# An antibody Fv against L-rhamnose mutarotase

The target is L-rhamnose mutarotase from Bacteroidota: MNPKFNWCFAMLLSLLFAGCFQTTTSSKTGPALEERVFVVNIADDDIKLKEYLQYHKQVWPEVEAGFKKAGYKKIVLYRYANLLVMTITVPAGADLNSMGKIAEGYDPKCAEWNKLMSNYQVGVKGTKPGETWVEATSFYSFINQ

The starting Fv, with its heavy chain (HC) and light chain (LC) each numbered sequentially: VH: EVQLVESGGGLVQPGGSLRLSCAASEFEKGPGTMSWVRQAPGKGLEWVSVILDIGPENYADSVKGRFTISRDSSKNTLYLQMNSLRAEDTAVYYCARKGLVTDEEYWGQGTLVTVSS VL: DIQMTQPPSPLFASVGDRVTITCRASQSVNYNFAWYQQKPGKAPKLLIYKFSNRQSGVPSRFSGSGSETEFTLTISSLQPDDFATYYCQQTLKSPRTFGQGTKVEIK

Computed backbone of the complex, before any changes:
């Protein structure tokens, strides 16, 4: 029992590492989805941070309707200190630039919301003046199949 | 367009209190901030306090615990309650409005506060 | 607190001169920066917000540039109306500190 179990565990771990470096296998049970990840900083000011968080307790209905119209499946905002991480779940192969334009163009309030948020958001390393959100690049993935 | 008019300045003894008002022609429903900035005679500008539309406020260390910023949205009015006044609080006090969507900024003409025995 | 440092006053200039006023922040303000003009007995007037954007109604001879900790207000051709005191301000975090001012005076 013990030697065989330990052997299987060691081989399984080895195969899992090899599998992690293979290119795509698509999971196809439902509509294929992909997750995109973005980062931004909030201005280092306690008052601005509190205001930013308070606006997200009630995101304007027009903004959320714009997300729905654009086809976003899920949007989650995470915070660590002044760092924000946004995860966006969309249909696989979706064009985020087109979706963003649809969302912002849905209602004048959507553009106003983005302008309001820009008072709180500052760029990360390597951003130009006026740039905020930057897409993070995946460099490792583990999938337990 | 927003127009701002400060009032309530005057002569007050050290240790006294004074309440400044800033009447706005509109207290627009859009996101923004209201601020107090002061200028001692012959000196530069000093930021005093800010209040954001949905609640948070902050103060310069020189006035913290003595001054209180507040507003009454129904009257389109910003207030600065100044307690325990000192000679170094002598200044022209300006109120200012900044729109967070519009980036427009409006200033009043100021009201003079003199703290002297 | 973030300190904002301007050159000592006064700065002497003649009508038609190109005038450059600098301001240094004690730490990065990440483009959250403004320039104001003030004339004696008047309220300050916003000239430049978000380091380089000219406020509505401000003449095109005024421009702002810089980044992070070093910022510059430029008046391309000084006019008689431009003799005033100029203040920089950081708008990143409270307290939203001003520089001490730079007075532009007639030479």
């Amino acid at each position: 029992m013990n030697p065989k179990f330990n052997w299987c565990f060691a081989m399984l771990l080895s195969l899992l590492f090899a599998g992690c470096f293979q290119t795509t296998t698509s999971s196809k049970t439902g509509p294929a989805l992909e997750e995109r990840v973005f980062v931004v900083n909030i201005a280092d000011d306690d008052i601005k941070l509190k205001e930013y968080l308070q606006y997200h307790k009630q995101v304007w209905p027009e903004v959320e309707a714009g997300f729905k119209k654009a086809g976003y499946k899920k949007i989650v905002l995470y915070r660590y200190a002044n760092l924000l991480v946004m995860t966006i779940t969309v249909p696989a192969g979706a064009d985020l630039n087109s979706m963003g334009k649809i969302a912002e163009g849905y209602d004048p309030k959507c553009a106003e919301w983005n302008k309001l948020m820009s008072n709180y958001q500052v760029g990360v390393k390597g951003t130009k003046p006026g740039e905020t959100w930057v897409e993070a690049t995946s460099f490792y993935s583990f999938i337990n199949q | 367009e927003v127009q701002l008019v400060e009032s309530g300045g005057g002569l007050v003894q050290p240790g006294g209190s004074l309440r400044l008002s800033c009447a706005a022609s509109e207290f627009e429903k859009g996101p923004g901030t209201m601020s107090w900035v002061r200028q001692a005679p012959g000196k530069g500008l000093e930021w005093v306090s800010v209040i954001l539309d949905i609640g948070p406020e902050n103060y310069a260390d020189s006035v913290k615990g003595r001054f209180t910023i507040s507003r009454d949205s129904s009257k389109n009015t910003l207030y600065l309650q100044m307690n325990s006044l000192r000679a170094e609080d002598t200044a022209v006090y300006y109120c200012a409005r900044k729109g967070l969507v519009t980036d427009e900024e409006y200033w009043g003409q100021g009201t003079l506060v003199t703290v002297s025995s | 607190d973030i300190q904002m440092t301007q050159p000592p006053s006064p700065l002497f200039a003649s009508v038609g001169d190109r005038v450059t006023i600098t301001c240094r922040a004690s730490q990065s303000v990440n483009y959250n920066f403004a320039w104001y003009q003030q004339k004696p007995g008047k309220a300050p007037k916003l000239l430049i917000y978000k380091f380089s954007n000219r406020q509505s109604g401000v003449p095109s001879r005024f421009s702002g540039s810089g980044s992070e900790t070093e910022f510059t207000l430029t008046i391309s051709s000084l006019q008689p109306d431009d003799f005033a005191t100029y203040y920089c301000q950081q708008t990143l975090k409270s307290p939203r500190t001003f520089g001490q001012g730079t007075k532009v005076e007639i030479k």

Every structure and binding outcome here comes from computation, and none has been measured.

## The second loop of each chain

We begin with LC F51R, in CDR-L2, and the predicted verdict is strongly detrimental. LC F51 has no steady contact with the target, yet with arginine in its place the complex can no longer be modelled with confidence. The contacts don't explain this. Perhaps the ring supports the antibody's own loops in a way that a flexible, charged side chain cannot. The starting design remains our incumbent, the best so far.

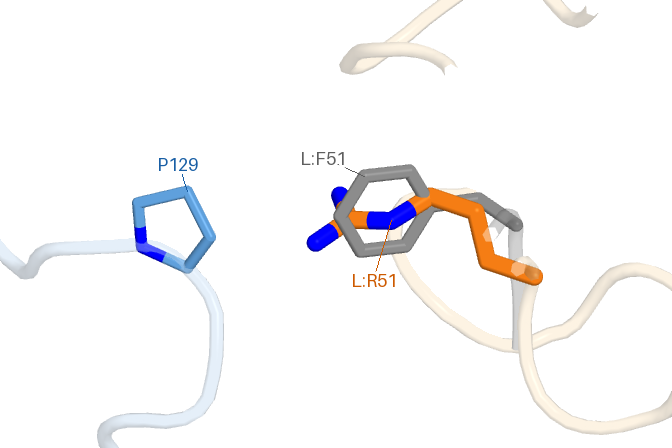
LC F51R near target P129, with the old side chain in gray, the new one in orange and the target in blue. Only one of the repeated predictions is pictured each time, with dashes for its possible hydrogen bonds; only those that persist from model to model count as bonds in the text.

Now take HC N58R, in CDR-H2. In models of the complex, this variant binds far less favorably than the incumbent. HC N58 rests against I47, on a helix of the target, whereas the arginine variant has no reliable placement. Arginine is much longer and positively charged, so it may fit poorly beside a hydrophobic residue with target K50 nearby. We keep the asparagine.

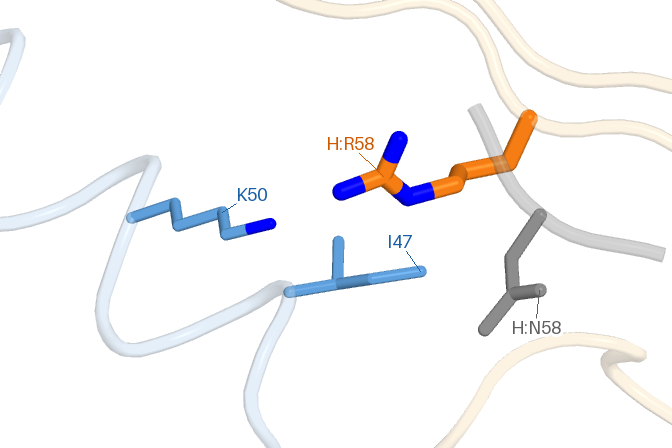
HC N58R beside target I47 and K50.

## Across the heavy-chain loops

With HC P31V+I54W+E57S+V101Y, the predicted affinity falls. In the incumbent, HC P31 lies against target W60 and L116, and HC I54 against target E51, Q54 and Y55. HC V101 meets target E112, K115 and L116, while HC E57 only grazes target I47.

The variant gives no dependable pose to compare with these. Two aliphatic side chains become large aromatics, which could crowd the interface, but with four replacements at once we cannot single out a cause. None is kept.

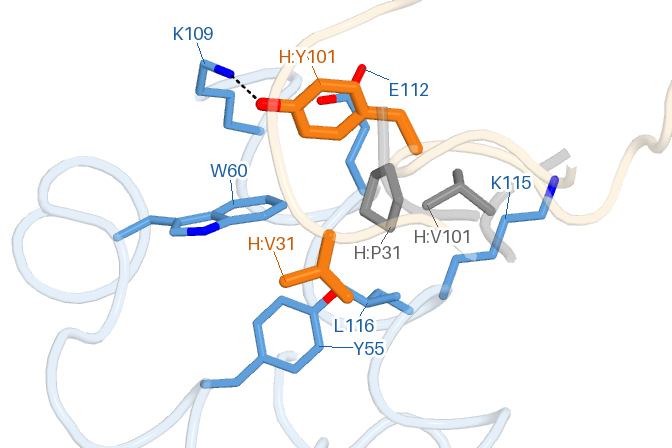
HC V101Y and HC P31V among target Y55, W60, K109, E112, K115 and L116.

Next comes HC L100F, in CDR-H3. Set against the incumbent, it ranks far lower for predicted binding. HC L100 nestles against L116 and N119 on a second target helix, and makes a backbone hydrogen bond to that N119. With phenylalanine, the placement of the antibody becomes uncertain. Both side chains are hydrophobic, so the likely issue is shape: a broad, rigid ring may not fit where a branched chain does. Leucine stays.

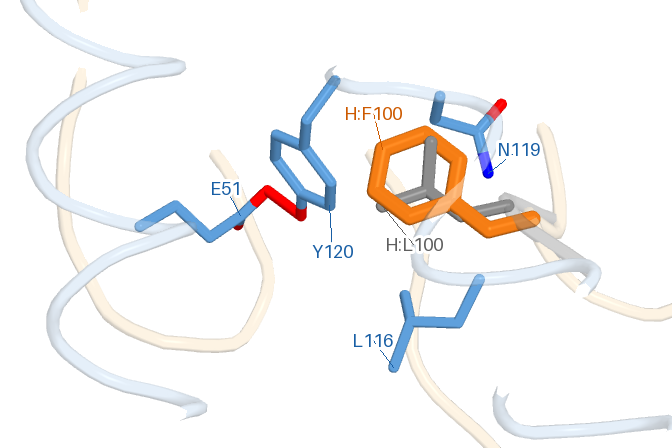
HC L100F with target E51, L116, N119 and Y120.

## CDR-L3 and the acidic loop

For HC E57T+G99D together with LC Q55E+K93R, the computed verdict is strongly beneficial. Only LC 93 is firmly engaged with the target. Arginine there does what lysine did, lying along target D44 and D45, forming a salt bridge with D44 and hydrogen-bonding to its backbone. HC 57 still just brushes target I47, and HC 99 and LC 55 have no steady contact before or after.

The visible changes are elsewhere. HC L52 gains packing against target K48, and HC D53 and I54 gain backbone hydrogen bonds to target E51. Meanwhile, HC V101 loses its hydrogen bond to target K115 and its packing on target L116. CDR-H2 may be seating more closely on its helix, though no single replacement can take the credit. All four go into the new incumbent.

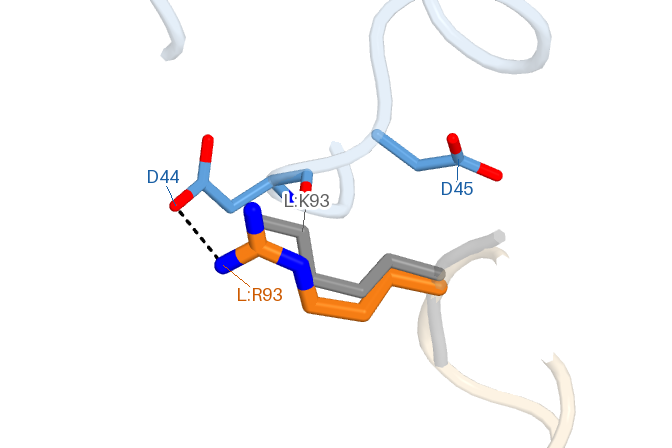
LC K93R against target D44 and D45.

One position along, we try LC S94E. The modelled complex is far less favorable than the incumbent's. Serine here makes only glancing contact with target D45 and I47. Glutamate packs against that I47 and makes a backbone hydrogen bond to D45, but it also brings a negative charge close to target D45 and E51.

Although LC Y31 gains a hydrogen bond to the backbone of target S118, HC L52 loses target I47 and K48, and HC D53 loses its bond to target E51. Charge repulsion and added bulk plausibly unsettle CDR-H2, so we keep the serine.

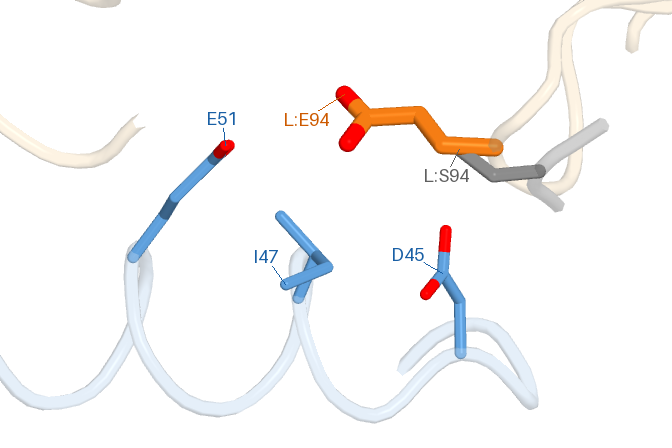
LC S94E near target D45, I47 and E51.

## The first loop of each chain

With HC P31V on its own, in CDR-H1, the predicted affinity falls sharply. Proline sits against target W60 and L116, and the valine variant yields no trustworthy pose. Valine is similar in size and also nonpolar, but it lacks the ring that restrains the backbone. That ring may both shape the loop and lie neatly against tryptophan. This replacement could have contributed to the earlier heavy-chain combination's result, and again it is dropped.

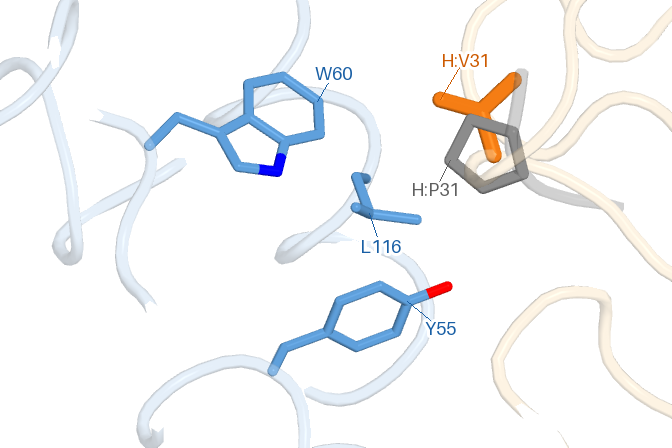
HC P31V with target Y55, W60 and L116.

Over in CDR-L1, LC Y31N ranks above the incumbent for predicted binding. Tyrosine and asparagine both pack against P129 and G130, in a target loop. What is new is a hydrogen bond from the neighboring LC N30 to the backbone of target G130. Glycine leaves its backbone exposed, and the smaller side chain at LC 31 may let CDR-L1 get close enough to use it. This becomes the incumbent.

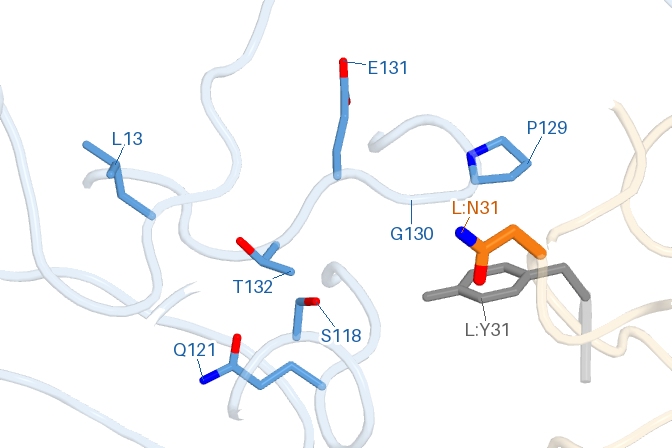
LC Y31N beside target P129 and G130, with target S118, Q121, E131 and T132 among the surrounding residues.

## The heavy chain around target Y55 and W60

For HC I54L, the predicted verdict is beneficial. Both residues lie against target E51, Q54 and Y55, and both make a backbone hydrogen bond to that E51. The unchanged contacts offer no explanation. Leucine branches farther from the backbone and may fit this helical surface a little differently, but that is a guess. We carry it forward.

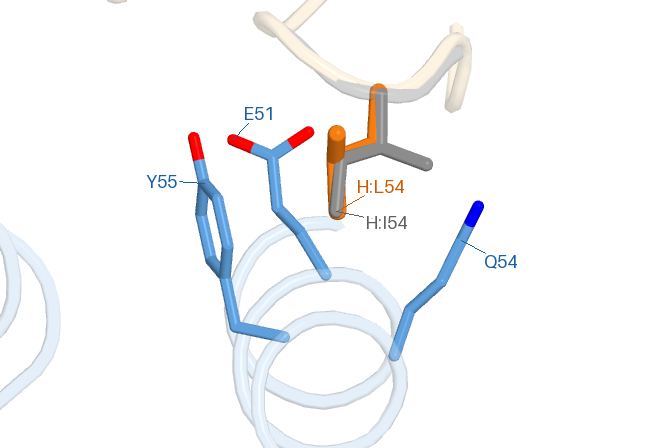
HC I54L against target E51, Q54 and Y55.

Then there is HC G32Y, next to the CDR-H1 proline. In the models, it binds about as favorably as the incumbent. Neither glycine nor tyrosine makes a steady contact with the target. The ring seems to be accommodated, but it finds nothing on the target to work with, and glycine stays.

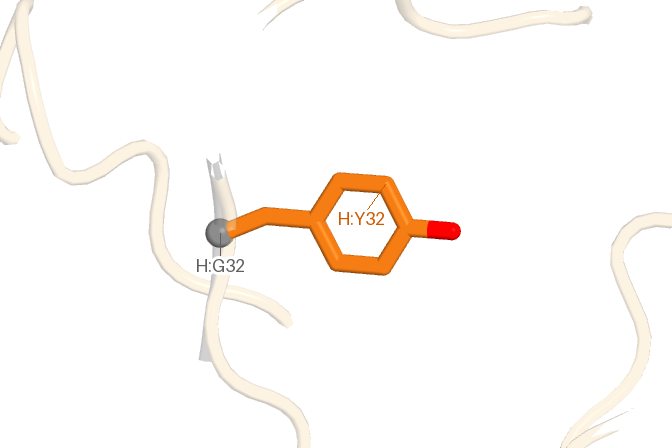
HC G32Y, with no target residue close enough to be drawn.

## Both chains along the target's helix and loops

With HC D53E+T102I and LC N31S+R93K, the predicted affinity stays about where it was. Glutamate at HC 53 keeps the backbone hydrogen bond to target E51 but loses aspartate's packing and hydrogen bond with target Y55. HC 102 trades a faint contact with target K115 for one with target K4, and HC V101's backbone bond to target K115, present again in the incumbent, disappears.

Serine at LC 31 only skims target G130, while LC S67 picks up target P129. Lysine at LC 93 retains the packing and the salt bridge to target D44, without the bond to its backbone. So several contacts appear dispensable in this combination, though opposing effects could be cancelling. The incumbent stands.

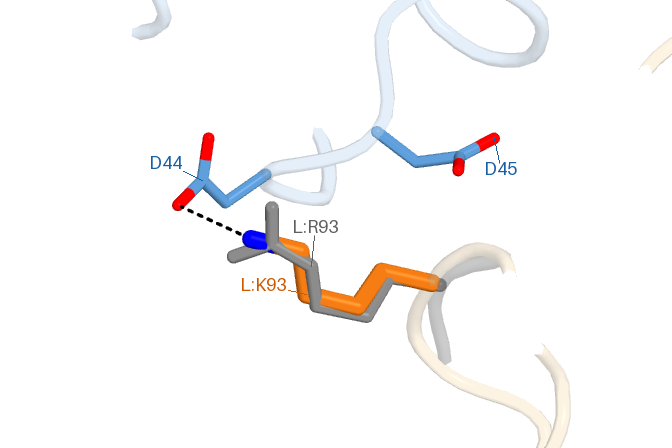
LC R93K beside target D44 and D45.

Now consider HC L52V with LC K50R+L92I+R93L, which ranks far below the incumbent for predicted binding. HC L52 spans target I47, K48 and E51, but the shorter valine reaches only E51, and HC D53 loses its hold on target E51 and Y55. Isoleucine at LC 92 keeps target A43 and adds target V122, yet gives up the backbone bond to target K48. Leucine at LC 93 packs along target A43, D44 and D45 with no salt bridge or hydrogen bond.

Arginine at LC 50 stays near the like charge of target K115. It gains a hydrogen bond to target S118, and LC N30 gains one to the backbone of target Q121. These additions apparently cannot offset the losses in CDR-H2 and CDR-L3, though we cannot divide the blame. We keep none of them.

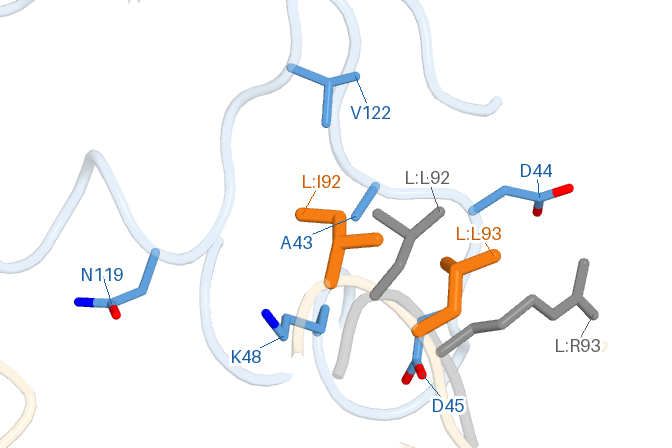
LC L92I+R93L among target A43, D44, D45, K48, N119 and V122.

## Around the tip of CDR-H2

For HC L54T, the computed verdict is essentially neutral. Threonine preserves the packing on target E51, Q54 and Y55 and the backbone bond, and adds another hydrogen bond to that E51. The polar contact may compensate for the smaller nonpolar surface. Notice that threonine branches where isoleucine does, so branching alone cannot explain leucine's earlier advantage. Leucine remains.

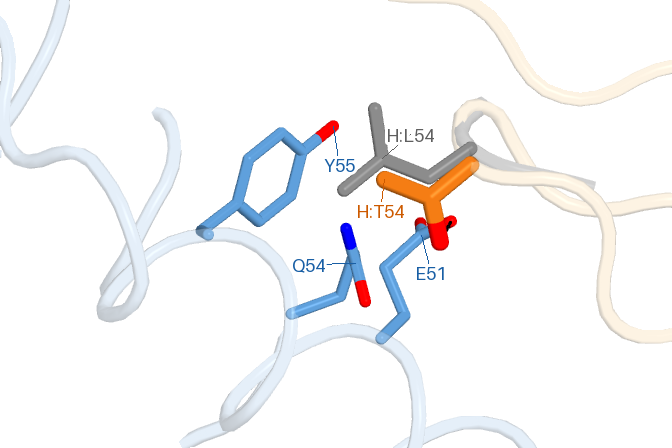
HC L54T against target E51, Q54 and Y55.

We turn to HC D53L+L54Y with LC N31E+K50Y. The modelled binding is far less favorable than the incumbent's, and no convincing pose emerges. Leucine at HC 53 cannot offer a side-chain hydrogen bond to target Y55, and tyrosine at HC 54 adds bulk against the helix. Glutamate at LC 31 puts a charge where asparagine met target P129 and G130. Tyrosine at LC 50 removes a positive charge near target K115, but any benefit is hidden in the combination. The incumbent is unchanged.

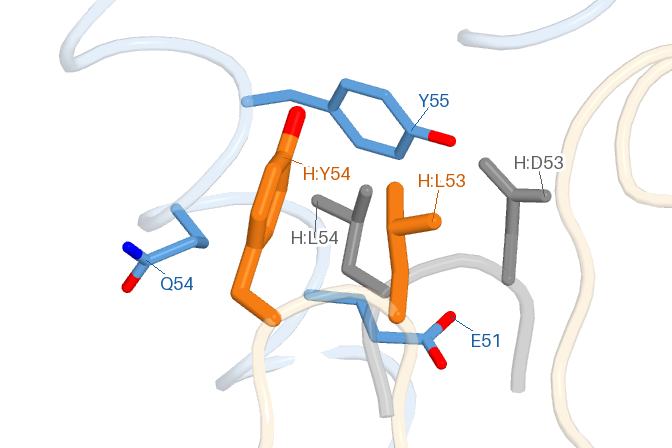
HC L54Y+D53L with target E51, Q54 and Y55.

## What the target asks of a binder

The best design carries HC I54L+E57T+G99D and LC Y31N+Q55E+K93R. It has a confidently modelled interface and is predicted to bind far better than the starting Fv.

Its sequence is: VH: EVQLVESGGGLVQPGGSLRLSCAASEFEKGPGTMSWVRQAPGKGLEWVSVILDLGPTNYADSVKGRFTISRDSSKNTLYLQMNSLRAEDTAVYYCARKDLVTDEEYWGQGTLVTVSS VL: DIQMTQPPSPLFASVGDRVTITCRASQSVNNNFAWYQQKPGKAPKLLIYKFSNRESGVPSRFSGSGSETEFTLTISSLQPDDFATYYCQQTLRSPRTFGQGTKVEIK

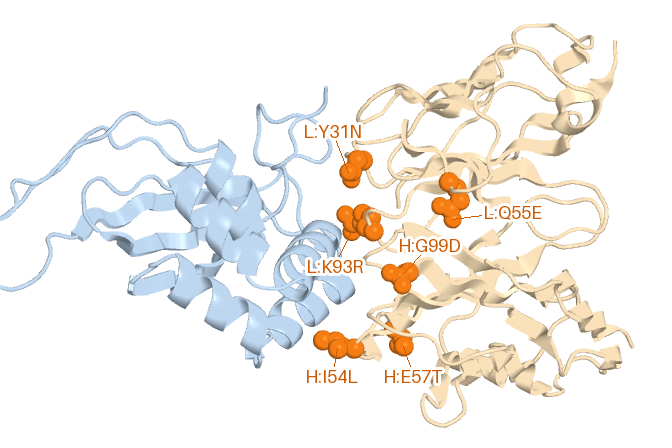
The whole final complex, with the target in pale blue, the binder in pale orange and the side chains that differ from the start as orange spheres.

Along the target helix from D46 to Y55, the predictions favor a close-fitting CDR-H2. The best design has leucine at HC 52, aspartate at HC 53 and proline at HC 56, with leucine or threonine serving at HC 54 and asparagine preferred to arginine at HC 58. Around target W60 and the helix bearing L116, they favor proline at HC 31 and leucine at HC 100, alongside HC V101 and the salt bridge from HC D103 to target K115.

At the target's acidic D44 and D45, the favored designs have a positive side chain at LC 93 and a small, neutral one at LC 94, while the backbones of LC T91 and L92 hold target K48. At target P129 and G130, asparagine is preferred to tyrosine at LC 31.

The predictions argue against a negative charge at LC 94, arginine in place of LC F51 and an aromatic ring at HC 100. Aromatics at HC 54 and 101 also deserve caution, although they appear only in combinations.